The target is a bacterial DUF2187 family protein, possibly a single domain of it, and the binder is a nanobody. All structures and binding effects described here are computed, and none has been measured.

Target sequence: EILIRREGTTMPEEQPTPPPPVEVGAIVKINAGEDKGEEAKVIAVYTNSVAVELNKMQKNGTLARTVLSHKEYSKK

Starting nanobody: QVQLQESGGGLVAAGGSLRLSCAASGNTFSRYDFGWYRQAPGKERELVASISTGGRTLYADSVKGRFTISRDNAKNTVYLAMASLKPEDTAVYYCAAVRPLYGDEPMDLARAYDYWGQGTQVTVSS

Structure prediction before any mutation:
Amino acid sequence: EILIRREGTTMPEEQPTPPPPVEVGAIVKINAGEDKGEEAKVIAVYTNSVAVELNKMQKNGTLARTVLSHKEYSKK
Amino acid sequence: QVQLQESGGGLVAAGGSLRLSCAASGNTFSRYDFGWYRQAPGKERELVASISTGGRTLYADSVKGRFTISRDNAKNTVYLAMASLKPEDTAVYYCAAVRPLYGDEPMDLARAYDYWGQGTQVTVSS
């Protein structure tokens, strides 16, 4: 590039997939929302968020799931 | 980043069929998970179907056996084929997308999706 990829007419090339901030199966602590303070298991990782499964049973007999931004949890 | 545009909605008689399309802009379509959601007046948005990058699918119980989600990576398009339509299928249908970094399960939580289309109306007359 030499420096000047700023041509404006160059279409952005898709960046390589960034390393995931956590892995599926990791246990995280929830830092926001109604489940603040709970631990949860990561079941999927997306660019801006994770889906997690809590160890609490819902009325329909499945474990509760929620989505957290990467700022809304911490690794354990 | 992706932009989504739904098409193919309209008025159809009960028992009929319709195919919705979701065109995605961008050159990384194949790396996205997609979902179809619907919302009828006065109801919460609900999952209809989702499809992962690997082609794994998930369907709401109310549409299993009648609806089929598919994707065509060459055309950057996701489809929802709807058959045996019922008046209760009447809703605005939305296409949604999110890019997975890890995991290959279709996503059933609307909050996971970062990108949404504007919706297309499906009306099923009795």
């Amino acid at each position: 590039e030499i420096l000047i990829r700023r041509e404006g007419t160059t279409m952005p090339e898709e960046q390589p997939t960034p390393p995931p901030p956590v892995e599926v199966g990791a246990i995280v602590k929830i830092n926001a929302g109604e489940d603040k303070g709970e631990e949860a298991k990561v079941i999927a990782v997306y660019t801006n968020s994770v889906a997690v499964e809590l160890n609490k049973m819902q009325k329909n007999g499945t474990l509760a799931r929620t989505v957290l931004s990467h700022k809304e949890y911490s690794k354990k | 980043q992706v932009q989504l545009q739904e098409s193919g909605g309209g008025l159809v008689a009960a028992g009929g069929s319709l195919r919705l399309s979701c065109a995605a802009s961008g050159n990384t379509f194949s790396r996205y998970d997609f979902g179809w959601y619907r919302q009828a007046p006065g109801k919460e948005r609900e999952l209809v179907a989702s499809i992962s990058t690997g082609g794994r699918t998930l369907y709401a119980d109310s549409v299993k056996g009648r609806f089929t989600i598919s994707r065509d990576n060459a055309k950057n398009t996701v489809y929802l084929a709807m058959a045996s339509l019922k008046p209760e299928d009447t809703a605005v249908y939305y296409c949604a997308a999110v890019r997975p970094l890890y995991g290959d399960e279709p996503m059933d939580l609307a909050r996971a999706y970062d990108y949404w289309g504007q919706g297309t109306q499906v009306t099923v007359s009795s």

Residues are numbered sequentially along each chain, without an antibody numbering scheme. The starting design grips the target through CDR3. Its Val98, Pro100, Leu101, Met107 and Ala112 surround target Tyr46, while the backbone of residues 99, 101 and 102 hydrogen-bonds to target Val45 and Thr47. Binder Leu109 and Arg111 cover the target strand around Val67, and binder Asp114 reaches target Asn48. Each mutant is compared with the parent sequence, meaning the best design so far.

Binder Leu109 lies against target Arg65, Thr66 and Val67, and Ala112 against target Tyr46 and Val67. What does L109F/A112P do?

Prediction: The pair is expected to reduce affinity, and no reliable pose emerges. A bulky ring may crowd the strand, or proline may strain CDR3; the two effects cannot be separated.

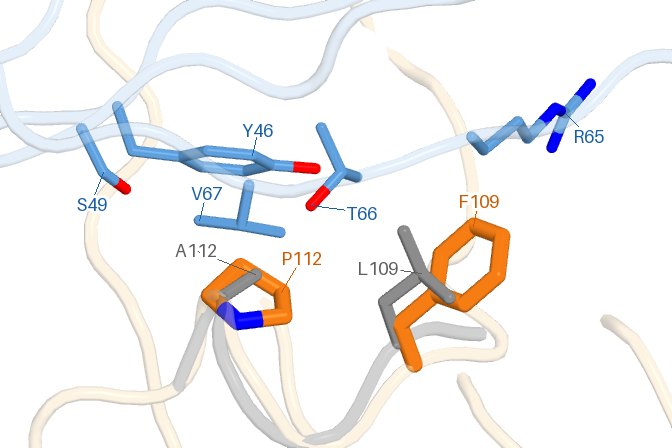
L109F/A112P overlaid on the parent pose near target Tyr46 and Val67, with old side chains gray, new ones orange and target residues blue. Here and below, any dashes link polar atoms that lie close in one sampled model; only those that persist from model to model count as bonds in the text.

Binder Asp114 touches target Asn48 and hydrogen-bonds to it. How does D114L fare?

Prediction: This edit is predicted to weaken binding greatly, leaving the placement uncertain. Leucine has a similar size but cannot hydrogen-bond to the asparagine amide, which probably explains the loss.

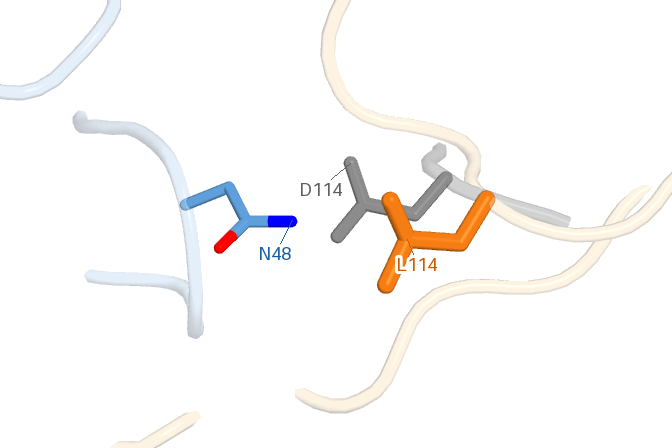
D114L beside target Asn48.

Binder Asn27, in CDR1, has no lasting target contact, while Met107 rests on target Tyr46. What follows from N27G/M107R?

Prediction: Affinity is expected to fall, with no well-defined complex. A charge may sit poorly among the nonpolar groups around Tyr46, though glycine could also loosen CDR1.

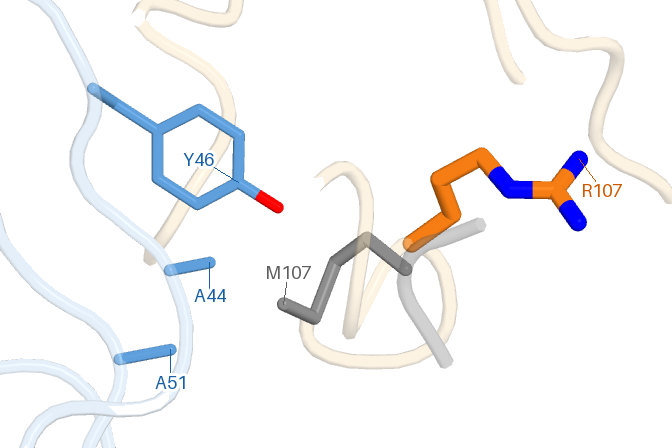
M107R near target Ala44, Tyr46 and Ala51.

Binder Arg111 leans on target Val67. What is the effect of R111L?

Prediction: Modelled binding is essentially unchanged, so the parent sequence stays. Leucine also touches Val67, suggesting that this contact needs no positive charge.

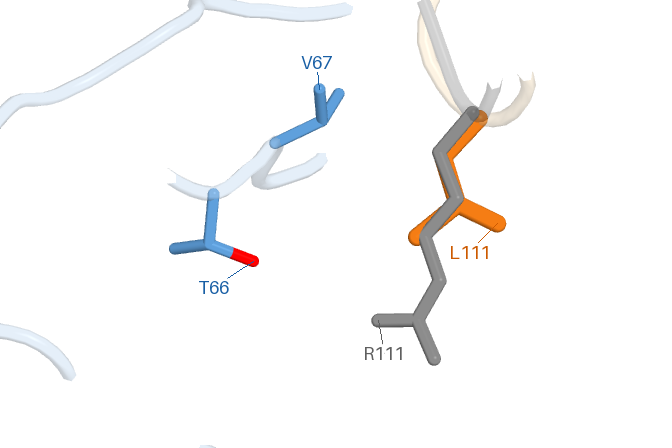
R111L beside target Thr66 and Val67.

Binder Leu101 nestles among target Pro20, Val45, Tyr46 and Thr47, with a backbone hydrogen bond to Val45. What happens when it changes along with Arg111, the Val67 contact, in L101N/R111Y?

Prediction: The mutant is predicted to weaken binding sharply and has no dependable pose. A polar amide probably suits the largely nonpolar site of Leu101 badly, although Tyr111 may contribute.

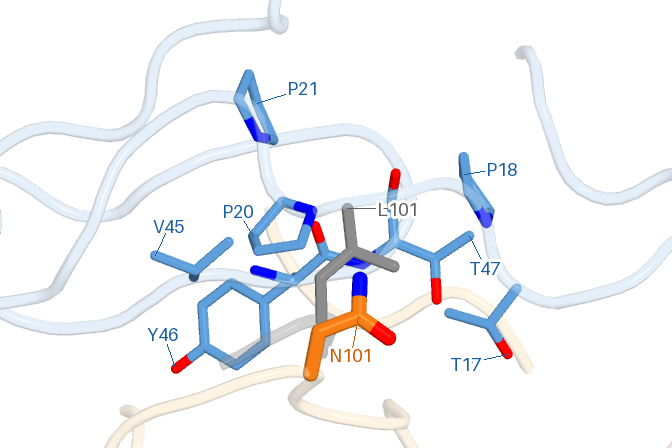
L101N near target Pro20, Val45, Tyr46 and Thr47.

Binder Thr28, in CDR1, makes no persistent contact with the target. What does T28R do?

Prediction: Expected affinity stays about level, and the edit is not kept. Arginine finds no stable partner either, consistent with a position outside the interface.

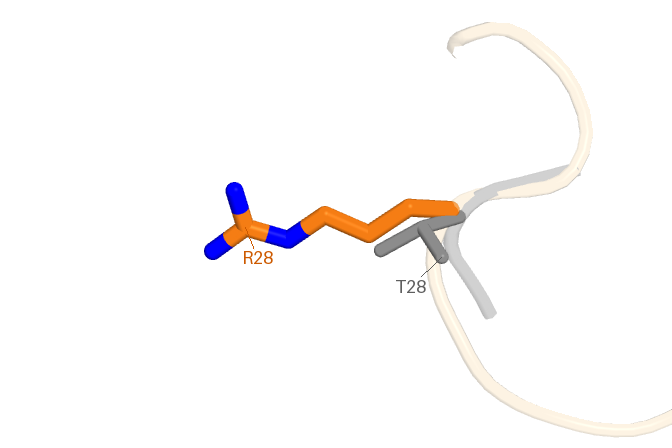
T28R, with the old binder overlaid on the new pose and no target residue close enough to draw.

L101S/R111L again replaces the leucine between target Pro20 and Tyr46 and the arginine on target Val67. How does it compare with the parent sequence?

Prediction: It is expected to reduce affinity, and the pose becomes uncertain. Since R111L alone was neutral, the likely cause is Ser101, too small and polar to replace the leucine's packing.

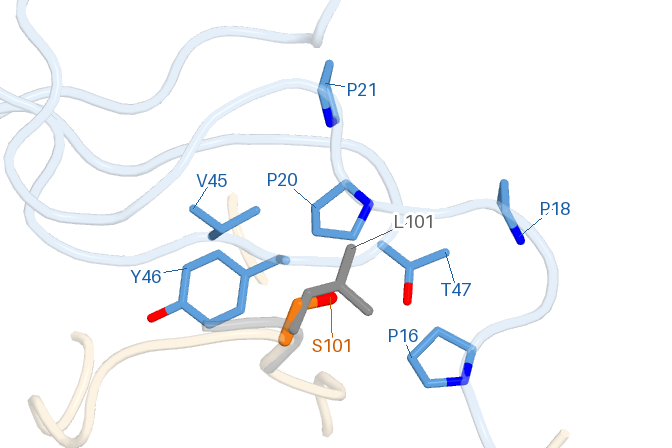
L101S near target Pro20, Val45, Tyr46 and Thr47.

Binder Tyr102 touches target Val45 and pairs with its backbone. What comes of Y102E?

Prediction: This edit is predicted to strengthen binding and joins the parent sequence. Glu102 keeps both Val45 interactions, reaches target Glu23 and Val24, and hydrogen-bonds to the Val24 backbone. Binder Arg31 also gains a bond to the backbone of target Gln15. A carboxylate is a good partner for an exposed backbone NH, which may outweigh having acidic Glu23 nearby.

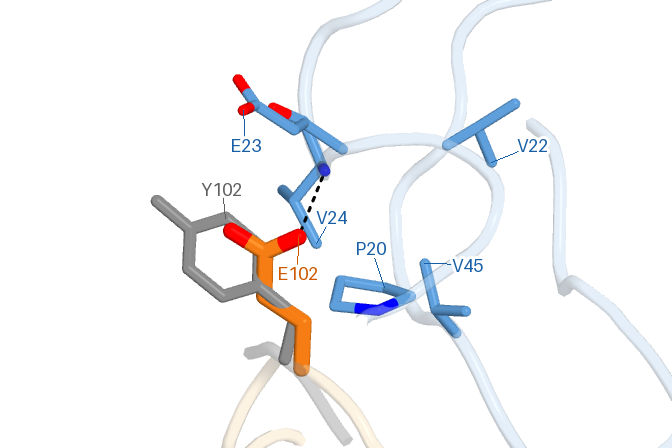
Y102E near target Glu23, Val24 and Val45.

Binder Arg31 now bonds to the target Gln15 backbone, and Asp114 still bonds to target Asn48. What does R31D/D114N do?

Prediction: A large drop in affinity is expected, with no trustworthy pose. Aspartate cannot donate a hydrogen bond as arginine does, and asparagine may be a poorer partner for Asn48 than a carboxylate. Either edit could be responsible.

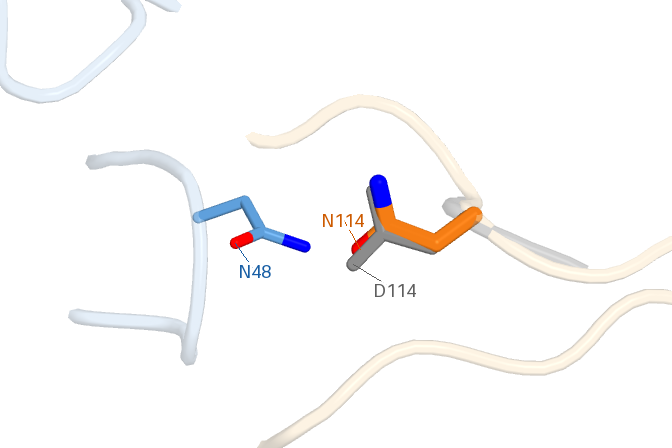
D114N overlaid on the parent pose beside target Asn48.

Binder Arg99 hydrogen-bonds to the target Gln15 backbone and, through its own backbone, to target Thr47. Binder Glu105 only grazes target Tyr46. How does R99Y/E105T fare?

Prediction: The pair is expected to enhance affinity, and both edits carry forward. Tyr99 keeps the backbone pairing with Thr47, lies against target Thr17 and Thr47, and hydrogen-bonds to Thr17. Thr105 just brushes target Ile43, Tyr46 and Arg65.

The pose shifts, separating binder Arg31 from Gln15, binder Met107 from Tyr46, and binder Asp108 from its salt-bridge partner, target Arg65. Tyrosine's ring and hydroxyl plausibly suit the threonines, but neither edit is tested alone.

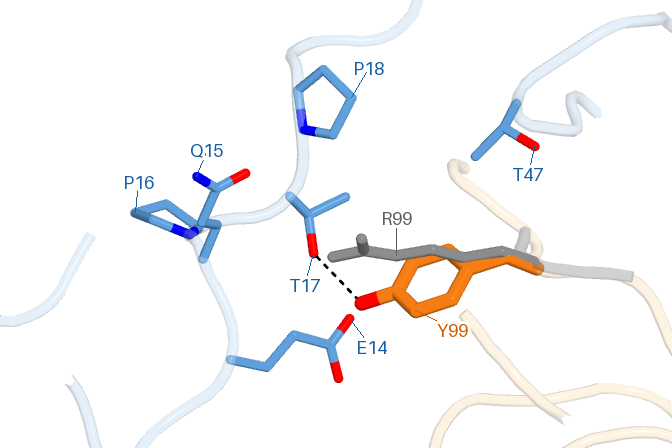
R99Y near target Gln15, Thr17 and Thr47.

Binder Asp33 makes only glancing contact with target Tyr46. Arg111 now touches target Val67, bonds to its backbone and forms a salt bridge with target Glu72. What is the effect of D33E/R111K?

Prediction: These edits are predicted to weaken binding. Glu33 remains marginal, and Lys111 keeps both Val67 interactions but lacks the salt bridge. That loss might matter, as might the longer side chain at 33; the cause is unresolved.

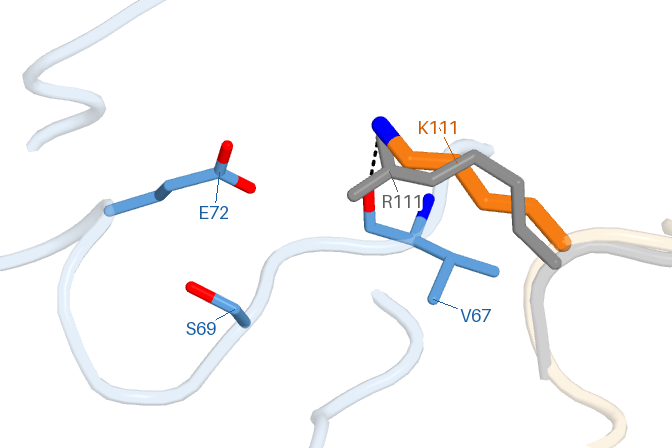
R111K near target Val67, Ser69 and Glu72.

Binder Leu109 covers target Arg65, Thr66 and Val67, and Ala112 touches target Tyr46. What happens with L109N/A112G?

Prediction: Little change in affinity is expected, and the parent sequence stands. Asn109 retains only Val67, while Gly112 skims target Ser49 and Val67. Binder Tyr99 loses its packing on target Thr47, and Arg111 its packing on Val67. However, binder Thr105 gains a backbone hydrogen bond to Tyr46, and Met107 settles on Tyr46 and Val67, so the loop appears to compensate.

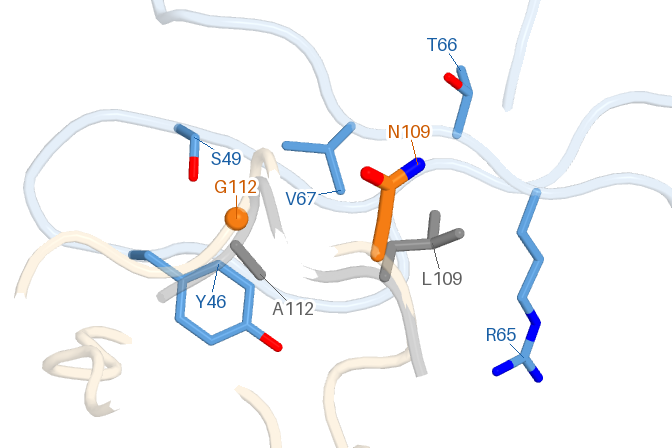
L109N/A112G near target Tyr46, Ser49 and Arg65 through Val67.

Binder Arg31 now hydrogen-bonds to target Thr17. Leu101 contacts target Pro18, Pro20 and Val45 through Thr47, pairing with the Val45 backbone. What does R31Y/L101G do?

Prediction: The mutant is predicted to weaken binding severely, and its position on the target is unresolved. Glycine removes the leucine's packing and makes the paired backbone more flexible. This fits the other losses at 101, though Tyr31 may share the blame.

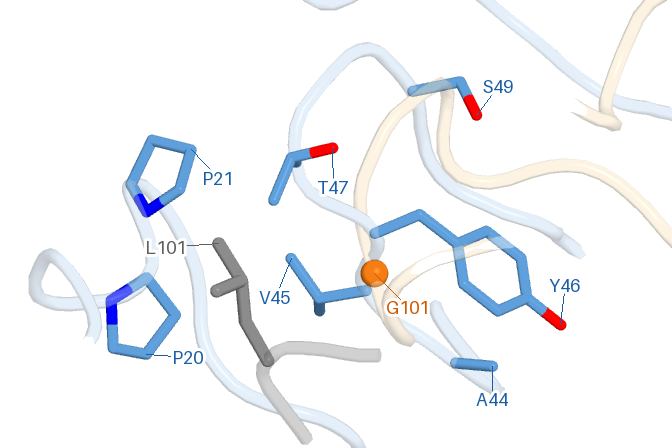
L101G overlaid on the parent pose near target Pro20, Val45, Tyr46 and Thr47.

With binder Arg31 bonded to target Thr17 and Asp33 at the fringe of target Tyr46, what follows from R31G/D33R?

Prediction: Expected affinity falls steeply, and no convincing pose remains. Glycine cannot make the side-chain bond to Thr17, and a long, oppositely charged residue at 33 could disturb the neighboring interface. Their separate effects are unknown.

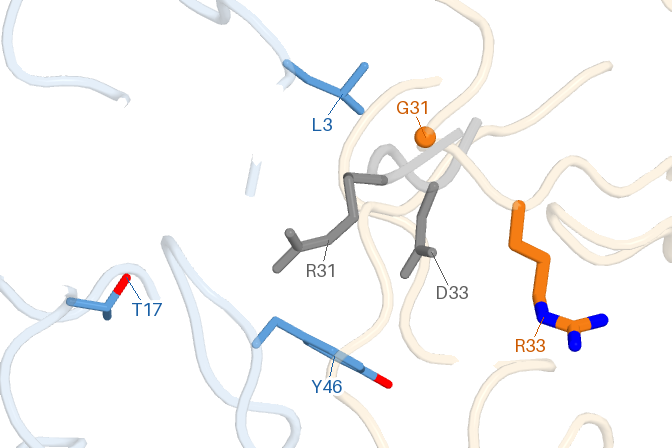
R31G/D33R near target Leu3, Thr17 and Tyr46.

Binder Pro100 sits on target Tyr46, and Arg111 engages target Val67 and Glu72. How does P100F/R111G fare?

Prediction: It is expected to reduce affinity markedly. The pose moves, Phe100 only brushes target Val45 and Tyr46, Gly111 hardly reaches Val67, and binder Tyr99 loses its packing on target Thr47. The rigid phenyl ring may fit poorly here, though the arginine's contacts vanish too.

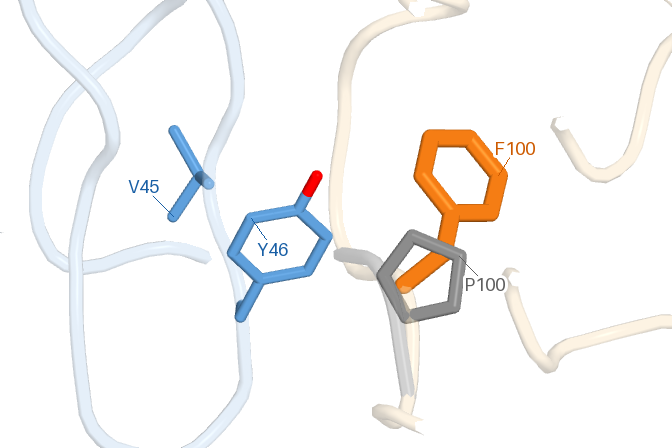
P100F beside target Val45 and Tyr46.

Binder Thr28 still has no regular target partner, while Asp114 hydrogen-bonds to target Asn48. What does T28R/D114L do?

Prediction: The combination is predicted to weaken binding greatly and yields no secure pose. It mirrors D114L alone, whereas T28R was neutral, again pointing to the lost Asn48 bond.

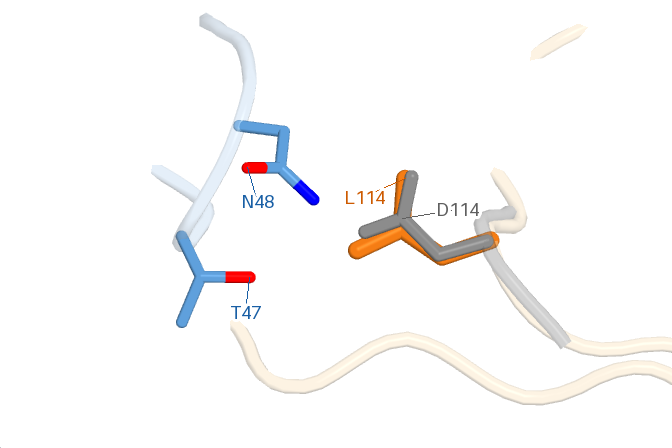
D114L overlaid on the parent pose near target Thr47 and Asn48.

Binder Ser52, in CDR2, has no sustained target contact, and Pro100 rests on target Tyr46. What comes of S52T/P100L?

Prediction: The pair is predicted to strengthen binding and becomes part of the parent sequence. Leu100 lies on Tyr46, while Thr52 stays out of steady contact. Packing is lost between binder Tyr99 and target Thr47, binder Leu101 and target Pro18, and binder Asp114 and target Asn48, although that last hydrogen bond survives. The contacts do not explain the gain. Leucine may adapt to Tyr46 better than proline or phenylalanine, or Thr52 may help indirectly.

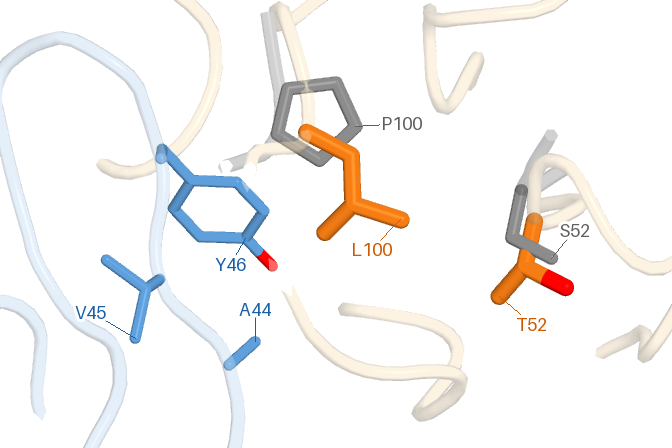
S52T/P100L near target Ala44, Val45 and Tyr46.

In this parent sequence, binder Arg111 simply leans on target Val67. What is the effect of R111G?

Prediction: Modelled affinity is about the same, and the edit is not adopted. Glycine scarcely meets Val67, so the side chain seems dispensable here. This points toward Phe100 as the problem in P100F/R111G, although that mutant had a different parent.

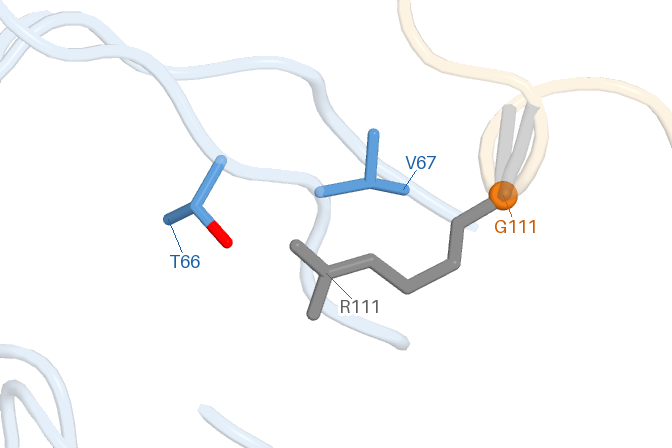
R111G beside target Thr66 and Val67.

The best design overall carries S52T/R99Y/P100L/Y102E/E105T. It has a confidently modelled interface and is predicted to bind far more strongly than the starting nanobody.

Final nanobody: QVQLQESGGGLVAAGGSLRLSCAASGNTFSRYDFGWYRQAPGKERELVASITTGGRTLYADSVKGRFTISRDNAKNTVYLAMASLKPEDTAVYYCAAVYLLEGDTPMDLARAYDYWGQGTQVTVSS

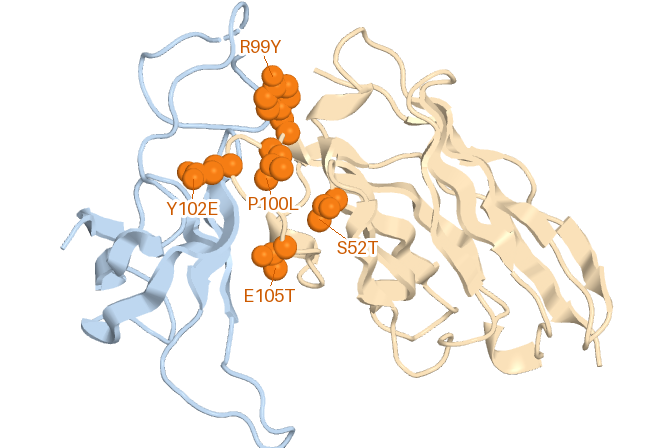
The final complex, with the target pale blue, the binder pale orange and side chains that differ from the start shown as orange spheres.

For this target, the predictions favor a CDR3 that pairs its backbone with target Val45 and Thr47 and surrounds target Tyr46 with aliphatic side chains at binder positions 98, 100, 101 and 112. Leucine at 101 and aspartate at 114, facing target Asn48, have the most consistent support. Glutamate at 102 adds a bond to the target Val24 backbone. Tyr99 and Arg31 supply hydrogen bonds to target Thr17, though neither is tested in isolation. Binder positions 109 and 111, over target Val67, appear more forgiving.

The predictions argue against small or polar residues at 101 and against losing the carboxylate at 114. On the weaker evidence of paired edits, they also disfavor phenylalanine at 100, arginine at 107, phenylalanine at 109 combined with proline at 112, and replacing Arg31 or Asp33.